# Side-chain substitutions in a minibinder against a thiamine phosphate synthase/TenI protein

The target is a thiamine phosphate synthase/TenI domain-containing protein from Chloroflexota.

Target sequence: MNKLPQKILCFVTPYLPKQEKYNAFLEFTKYAIDGGVNMIQIRDKNTAINLLEKFSEKIYQIAGNEICIMINSKFPSLSSHISGTHFPEEINISKFSSLPKNKLYGQSVHSINSAINSEKNKLDYIIAGSVFKSHSHPNGIYSGTKLIKNISNKTNIPIIAIGGITEQNAESVIESGADGIALISEITKNKNPYNITKSLSKIIGIR

Starting binder sequence: NDKIVLSPELVEILEELVLQLIESPDPKAALEYFEEIMKNVVLSDDDEKIFKKYHERLKAKKEAAEKQ

Modelled complex:
């Protein structure tokens, strides 16, 4: 049975690695899991879902059943080894007549209204951002922890915060009402992310 | 028995996905994935005709790749 962790440390892949980098990526991912990552979102908007799912088999082999493996896709994943599908914000879930049962569903949100709609659609979680300025998007729009606070006050859906989250600001994100954090480039700076993920795990309350 | 009943919007998304599968560098895997989706969805008669054409295109891509 697919279960959402109570506190979530999510690694979002920046893209599908090239074949010659698969082993380095899998070693990186093993270290991240050992440090406390309990959700992995496989994401590459330029890659067909079947290739994302095929790559996820390699992740499943090192992660097992204890890690939530999500595919970022406009169409729901049917694969048995995947915990579920994470939808981009532009996908109107209310227009779906049904979704496969016994799977997890999440959606990206950038506003309180999108978050309320995701809860109304009975999704299992949301990823809300961007919270902080990041080096990869220095001129982007970011909402601060106020977005997290406002969503938490108006909904009961689990909230994963994303965007520029570091050891220095992660506690403020959790105090604002997030149930977890998601990281992309924040942990890829080192080949071995164990120490940074272990530190973040402790800050957000993963044992 | 838990087939996905596709709204018009979800059919459009599926069609976008299938066009990506047709351009896949692995035509055998693309065809197998398409066939698995089709077992799990419910389409209107009109949409079934459209997706039958996609199925034939995927089969042709697989056959062409096998002859090389």
């Amino acid at each position: 049975m697919n279960k959402l962790p109570q506190k979530i440390l999510c690694f979002v892949t920046p893209y599908l690695p090239k074949q010659e980098k698969y082993n380095a990526f899998l070693e990186f991912t093993k270290y991240a899991i050992d440090g406390g990552v309990n959700m992995i979102q496989i994401r590459d908007k330029n890659t067909a879902i079947n290739l994302l799912e095929k790559f996820s088999e390699k992740i499943y082999q090192i992660a097992g059943n204890e890690i939530c493996i999500m595919i970022n896709s406009k169409f729901p994943s049917l694969s048995s080894h995947i915990s579920g599908t994470h939808f981009p914000e532009e996908i109107n879930i209310s227009k779906f007549s049904s979704l496969p049962k016994n799977k997890l569903y999440g959606q990206s949100v950038h506003s309180i209204n999108s978050a309320i709609n995701s809860e109304k659609n009975k999704l299992d979680y949301i990823i809300a951002g961007s919270v902080f300025k990041s080096h990869s998007h220095p001129n982007g729009i970011y909402s601060g922890t106020k977005l997290i606070k406002n969503i938490s006050n108006k909904t009961n859906i689990p909230i994963i915060a994303i965007g520029g989250i570091t050891e220095q600001n992660a506690e403020s994100v959790i105090e604002s009402g997030a149930d977890g954090i998601a990281l992309i480039s924040e942990i890829t700076k080192n080949k071995n992310p164990y120490n940074i993920t272990k530190s973040l795990s402790k800050i957000i309350g993963i044992r | 028995n838990d087939k996905i009943v596709l709204s018009p919007e979800l059919v459009e998304i599926l069609e976008e996905l299938v066009l990506q599968l047709i351009e896949s560098p692995d035509p055998k895997a693309a065809l197998e994935y398409f066939e698995e989706i089709m077992k799990n969805v419910v389409l209107s008669d009109d949409d079934e005709k459209i997706f039958k054409k996609y199925h034939e295109r995927l089969k042709a891509k697989k056959e062409a790749a096998e002859k090389q």

Every structure and effect on binding described here comes from computation, not experiment.

## The N-terminal loop and the third helix

Think of leucine in place of the binder's Ile4 as a predicted upgrade to binding. Isoleucine at this loop position rests on target Pro100 alone, whereas leucine also reaches Ser98 and Leu99, perhaps because it branches farther from the backbone. Although binder Ile37 loses touch with target Phe75, this variant becomes the reference, the design that trials build on and are compared with until another outperforms it.

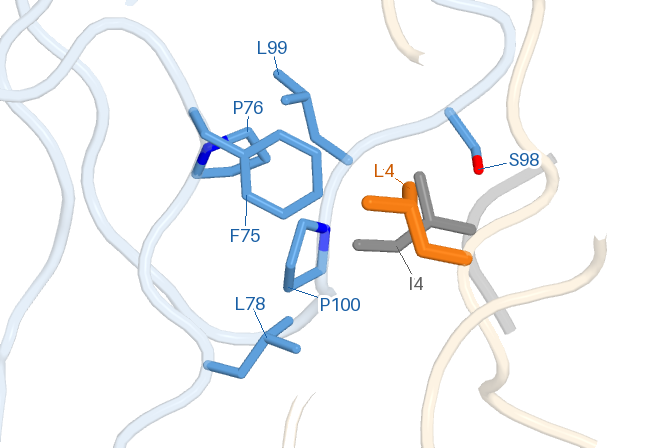
Leucine (orange) in place of Ile4 (gray), with target residues in blue, including Ser98, Leu99 and Pro100. In every panel, a dashed line is a polar contact in that particular model; the description keeps to bonds found in a majority of the models.

The variant with alanine in place of Lys67 is expected to bind about as strongly as the reference. Neither side chain makes steady contact with the target from the third helix, and Lys67 stays.

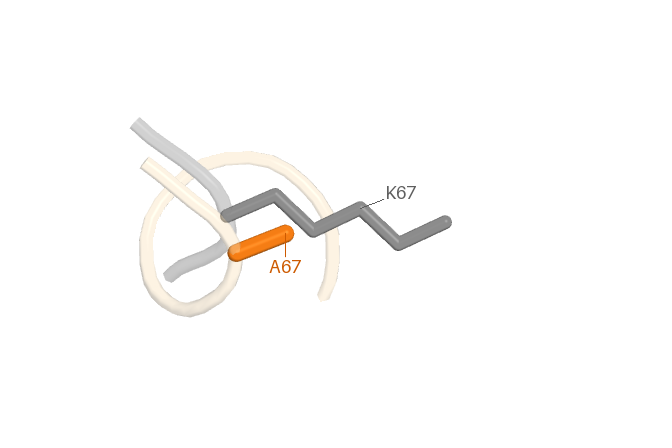
Alanine in place of Lys67, with no target residue close enough to draw.

## Around target Phe75 and Phe96

Introduced into the first helix, tryptophan in place of Ile13 is a major setback for predicted binding. Isoleucine sits against target Lys74, Phe75 and Phe96, and the much larger indole may not fit there. The variant cannot be placed reliably on the target, so no new contacts are available to check that idea. Ile13 stays.

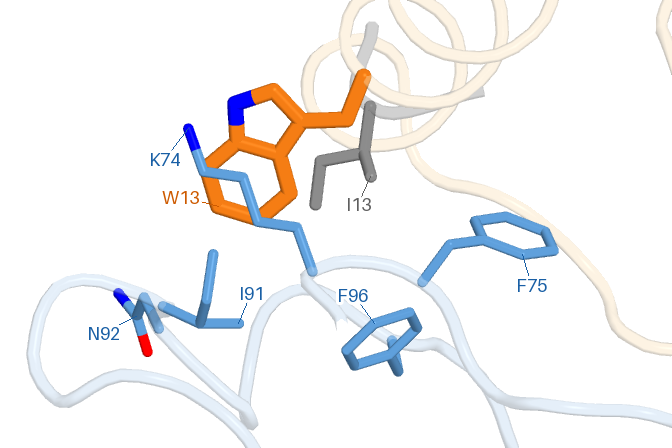
Tryptophan in place of Ile13, near target Lys74, Phe75, Ile91 and Phe96.

Think of threonine in place of Ser7 as a downgrade to this reference's modelled binding. Both loop residues hydrogen-bond to the backbone of target Lys95 and touch Ser97, and threonine adds Phe96. However, binder Leu4 loses target Ser98 and Leu99, which may outweigh the gain here. The reference keeps serine.

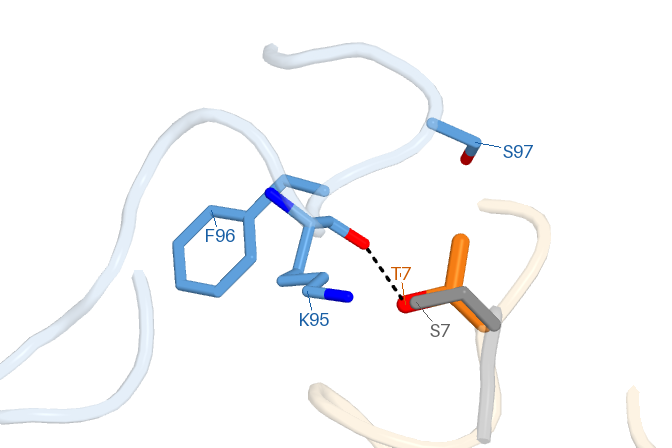
Threonine in place of Ser7, beside target Lys95, Phe96 and Ser97.

The variant with methionine in place of Leu14 and glutamine in place of Leu17 is predicted to bind far less strongly. Both first-helix positions still touch target Phe75, and Gln17 keeps target Ile49 while adding a hydrogen bond to Ser73. Elsewhere, binder Glu9 gains a salt bridge to target Lys95, and binder Leu4 loses target Ser98 and Leu99. This trial alone cannot assign the blame, and the pair is dropped.

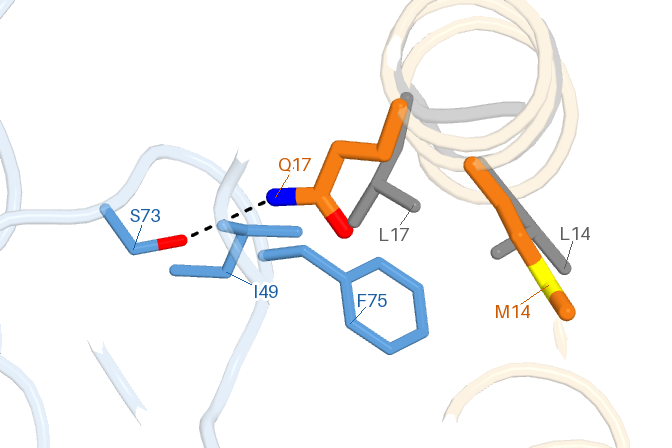
Methionine in place of Leu14 and glutamine in place of Leu17, with target Ile49, Ser73 and Phe75.

Introduced together, phenylalanine in place of Leu14 and glutamine in place of Leu17 improve computed binding. Position 14 still meets target Phe75, and Gln17 makes the same contacts as in the previous trial. Binder Ile37 gains target Phe75 and Leu78, while binder Tyr33 loses its hydrogen bond to target Glu53. The two pairs differ only at position 14, so phenylalanine accounts for the gap between them, plausibly through ring-against-ring packing. Both substitutions enter the reference, with glutamine's own contribution unknown.

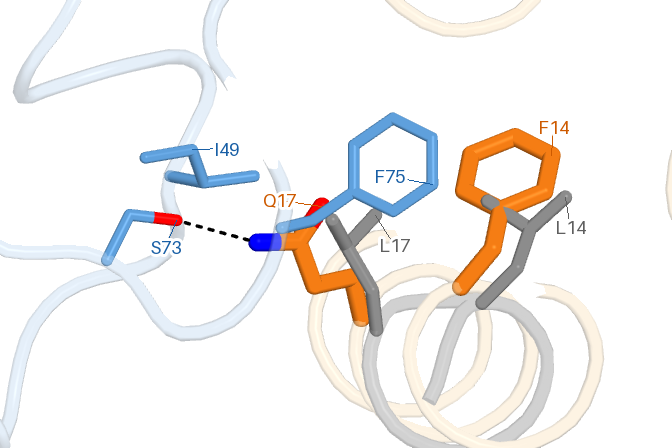
Phenylalanine in place of Leu14 and glutamine in place of Leu17, with target Ile49, Ser73 and Phe75.

## The second helix, facing target Asn50 and Lys54

Think of serine in place of Ala29 as an upgrade to predicted binding. Alanine only grazes target Asn50 and Lys54, while serine hydrogen-bonds to the first and rests against the second. Binder Ser24 and the backbone of binder Asp26 also gain hydrogen bonds to Asn50, and binder Leu21 picks up target Ile49. A small hydroxyl group seems to help organize a polar network around the asparagine's amide. Binder Ser7 loses its packing against target Ser97, but Ser29 is carried forward.

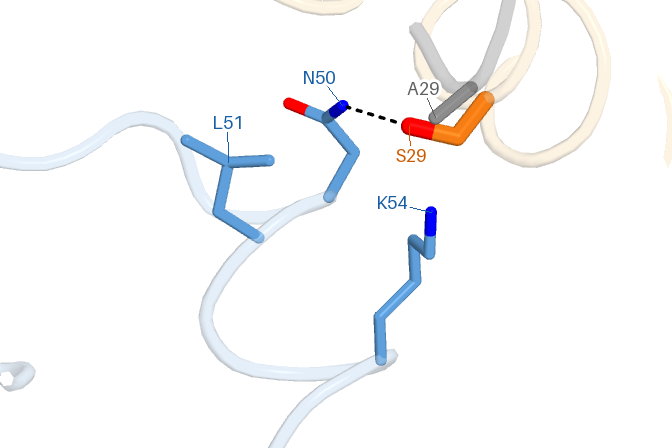
Serine in place of Ala29, near target Asn50, Leu51 and Lys54.

The variant with glutamate in place of Ser29 is expected to bind less strongly. Glutamate still touches target Lys54, but forms no salt bridge with it and gives up the hydrogen bond to Asn50. Binder Leu4 and Leu21 also shed contacts. The short hydrogen-bonding group apparently matters more than a complementary charge, and serine stays.

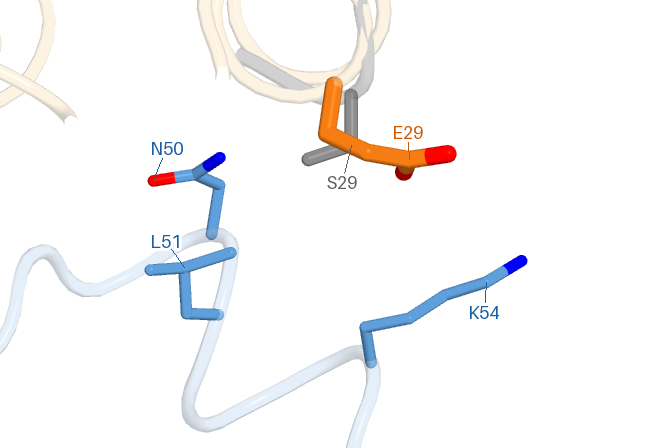
Glutamate in place of Ser29, near target Asn50, Leu51 and Lys54.

## The first helix and its flanking loops

Introduced into this binder, valine in place of Leu10 is neutral for modelled binding. The smaller side chain keeps target Phe75 and Phe96 and trades Pro76 for Lys95. Binder Leu4 shifts from target Ser98, Leu99 and Pro100 onto those same phenylalanines, possibly compensating for the lost bulk. The reference retains Leu10.

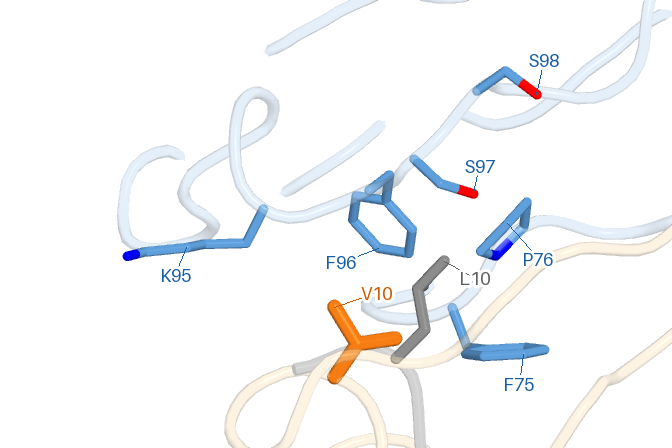
Valine in place of Leu10, among target Phe75, Pro76, Lys95 and Phe96.

Think of threonine in place of Ser24 as a neutral substitution for predicted binding. In the loop after the first helix, either residue hydrogen-bonds to target Asn50, so the extra methyl group seems merely tolerated. A new contact between binder Asp26 and target Leu51 brings no evident benefit, and Ser24 remains.

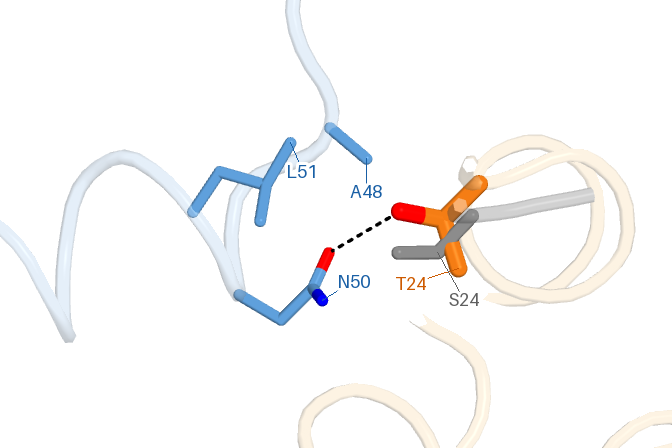
Threonine in place of Ser24, beside target Ala48, Asn50 and Leu51.

The variant with glycine in place of Val5 is predicted to bind less strongly. The backbone hydrogen bond to target Ser97 survives, but neighboring Leu4 loses target Leu99 and Pro100. Glycine may leave the loop too flexible, whereas a branched side chain restrains it. Valine is kept.

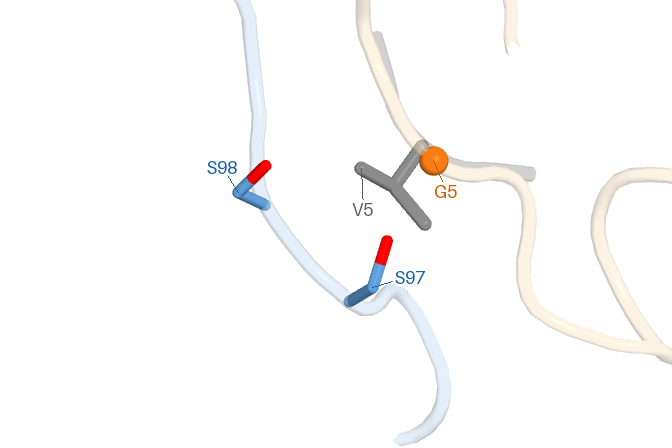
Glycine in place of Val5, beside target Ser97 and Ser98.

Introduced into the same loop, tryptophan in place of Ser7 is a large setback for computed binding. The hydrogen bond to the backbone of target Lys95 disappears, and the indole only brushes Lys95 and Ser97. Binder Leu4 also moves from target Ser98, Leu99 and Pro100 to Phe75 and Pro76. Bulk appears to be a poor replacement for a well-placed hydroxyl, and tryptophan is discarded.

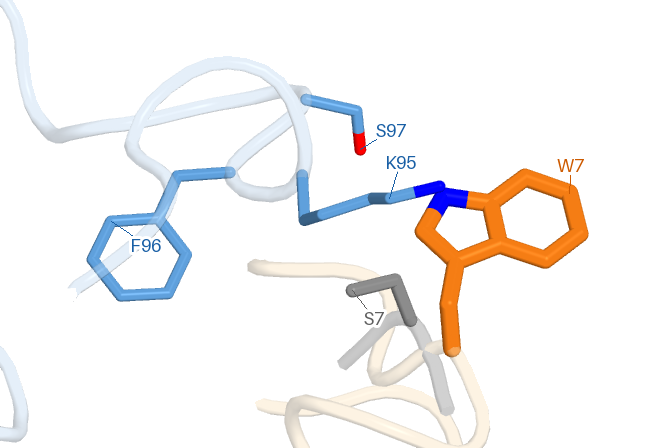
Tryptophan in place of Ser7, near target Lys95, Phe96 and Ser97.

Think of methionine in place of Phe14 as a severe downgrade to predicted binding. Both residues touch target Phe75 and no other contact changes, so the contacts do not explain the drop. A rigid ring may simply pack better than a flexible chain. The result agrees with the two paired trials, and Phe14 stays.

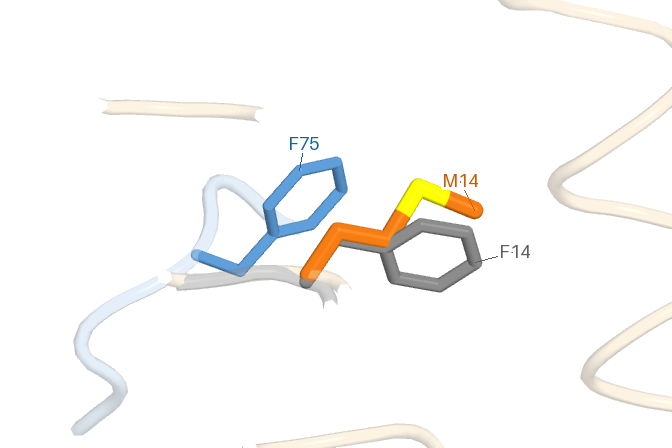
Methionine in place of Phe14, next to target Phe75.

## Along the target loop around Ser97

The variant with isoleucine in place of Leu4, a return to the starting residue, is expected to bind less strongly. Leucine lies against target Ser98, Leu99 and Pro100, while isoleucine only skims Pro76, Leu78 and Ser98. Binder Ile13 also loses target Phe96, and new hydrogen bonds from binder Lys3 and Gln17 evidently do not make up the difference. The two side chains are isomers, which points to shape, and leucine stays.

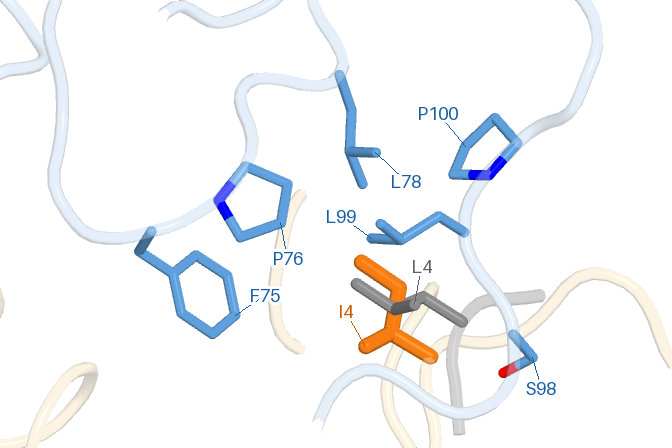
Isoleucine in place of Leu4, with target Pro76, Leu78, Ser98, Leu99 and Pro100.

Introduced into the current reference, threonine in place of Ser7 is an improvement for modelled binding. It preserves the hydrogen bond to the backbone of target Lys95 and adds packing against Phe96 and Ser97. Binder Ile13 gains target Ile91, although binder Leu4 loses target Ser98 and Pro100. Thr7 joins the reference.

The same substitution is unfavorable in the design lacking Phe14, Gln17 and Ser29, so its value depends on the rest of the binder. One possible reason is that serine no longer touches target Ser97 in the newer design, leaving threonine more to add.

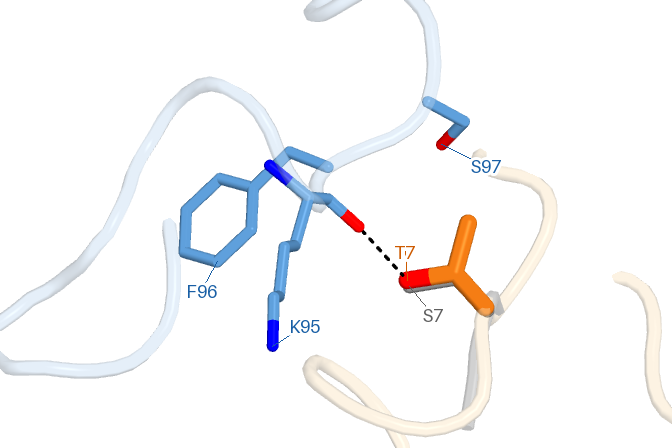
Threonine in place of Ser7, with target Lys95, Phe96 and Ser97.

Think of aspartate in place of Leu4 as a steep downgrade to predicted binding. Leucine now rests on target Phe75, whereas aspartate hardly reaches Ser98 and Pro100. Binder Glu9 and Ile13 also lose target Phe96 and Ile91, respectively. A short, charged side chain probably prefers water to this largely nonpolar patch, and Leu4 is retained.

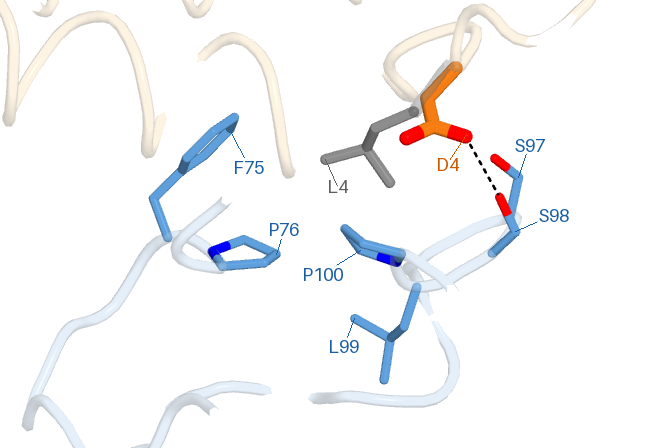
Aspartate in place of Leu4, near target Phe75, Ser98 and Pro100.

The variant with isoleucine in place of Val5 is expected to bind about as strongly as the reference. Both make the backbone hydrogen bond to target Ser97, and both branch at the beta carbon, so they may restrain the loop similarly. Val5 stays.

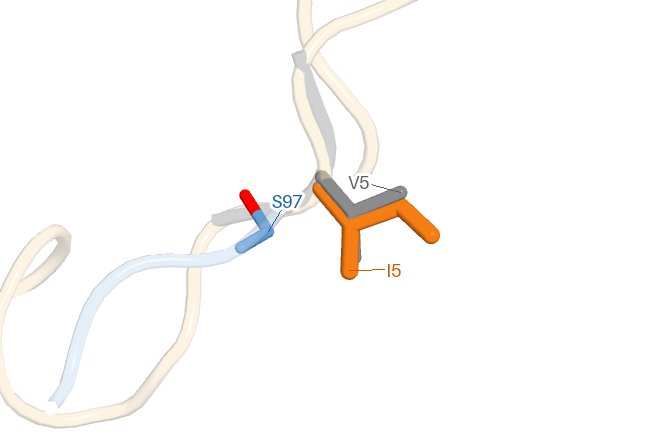
Isoleucine in place of Val5, beside target Ser97.

Introduced into the first helix, lysine in place of Glu9 is a neutral change for computed binding. Either residue lies against target Lys95 and Phe96. Glu9 has no salt bridge to the target in this reference, which may explain why reversing its charge matters so little. The reference is unchanged.

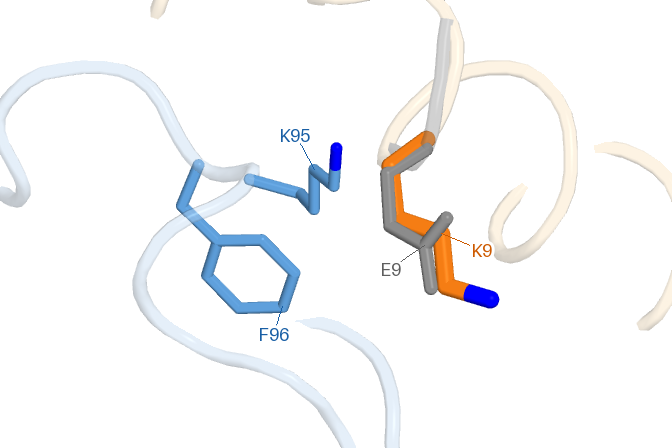
Lysine in place of Glu9, beside target Lys95 and Phe96.

## What this target wants from a binder

The best design overall carries Leu4, Thr7, Phe14, Gln17 and Ser29. It is predicted to bind far better than the starting binder, and its interface is modelled with confidence.

Final binder sequence: NDKLVLTPELVEIFEEQVLQLIESPDPKSALEYFEEIMKNVVLSDDDEKIFKKYHERLKAKKEAAEKQ

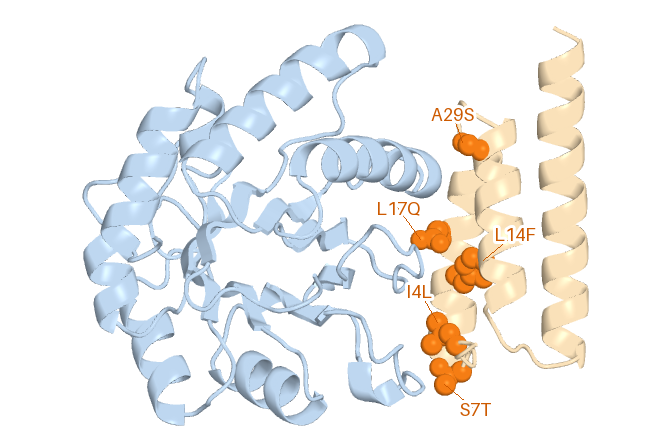
The final complex, with the target pale blue, the binder pale orange and side chains that differ from the start as orange spheres.

The predictions favor a hydrophobic cluster around target Phe75, built from binder Leu4, Leu6, Leu10, Ile13, Phe14 and Ile37, with Leu10 and Ile13 also covering target Phe96. They prefer leucine at position 4 and phenylalanine at 14, while position 10 accepts leucine or valine.

Around that cluster, they favor small hydroxyl-bearing side chains: serine at 29 and serine or threonine at 24 for target Asn50, and serine or threonine at 7, depending on context, for the backbone of target Lys95. Position 5 does well with valine or isoleucine, and position 9 tolerates either charge. Binder Glu16 and Asp26 form salt bridges with target Lys74 and Lys54, respectively, though no trial tests their worth.

In the binder, the predictions argue most strongly against tryptophan at 7 or 13, methionine at 14 and aspartate at 4, and also against isoleucine at 4, glycine at 5 and glutamate at 29.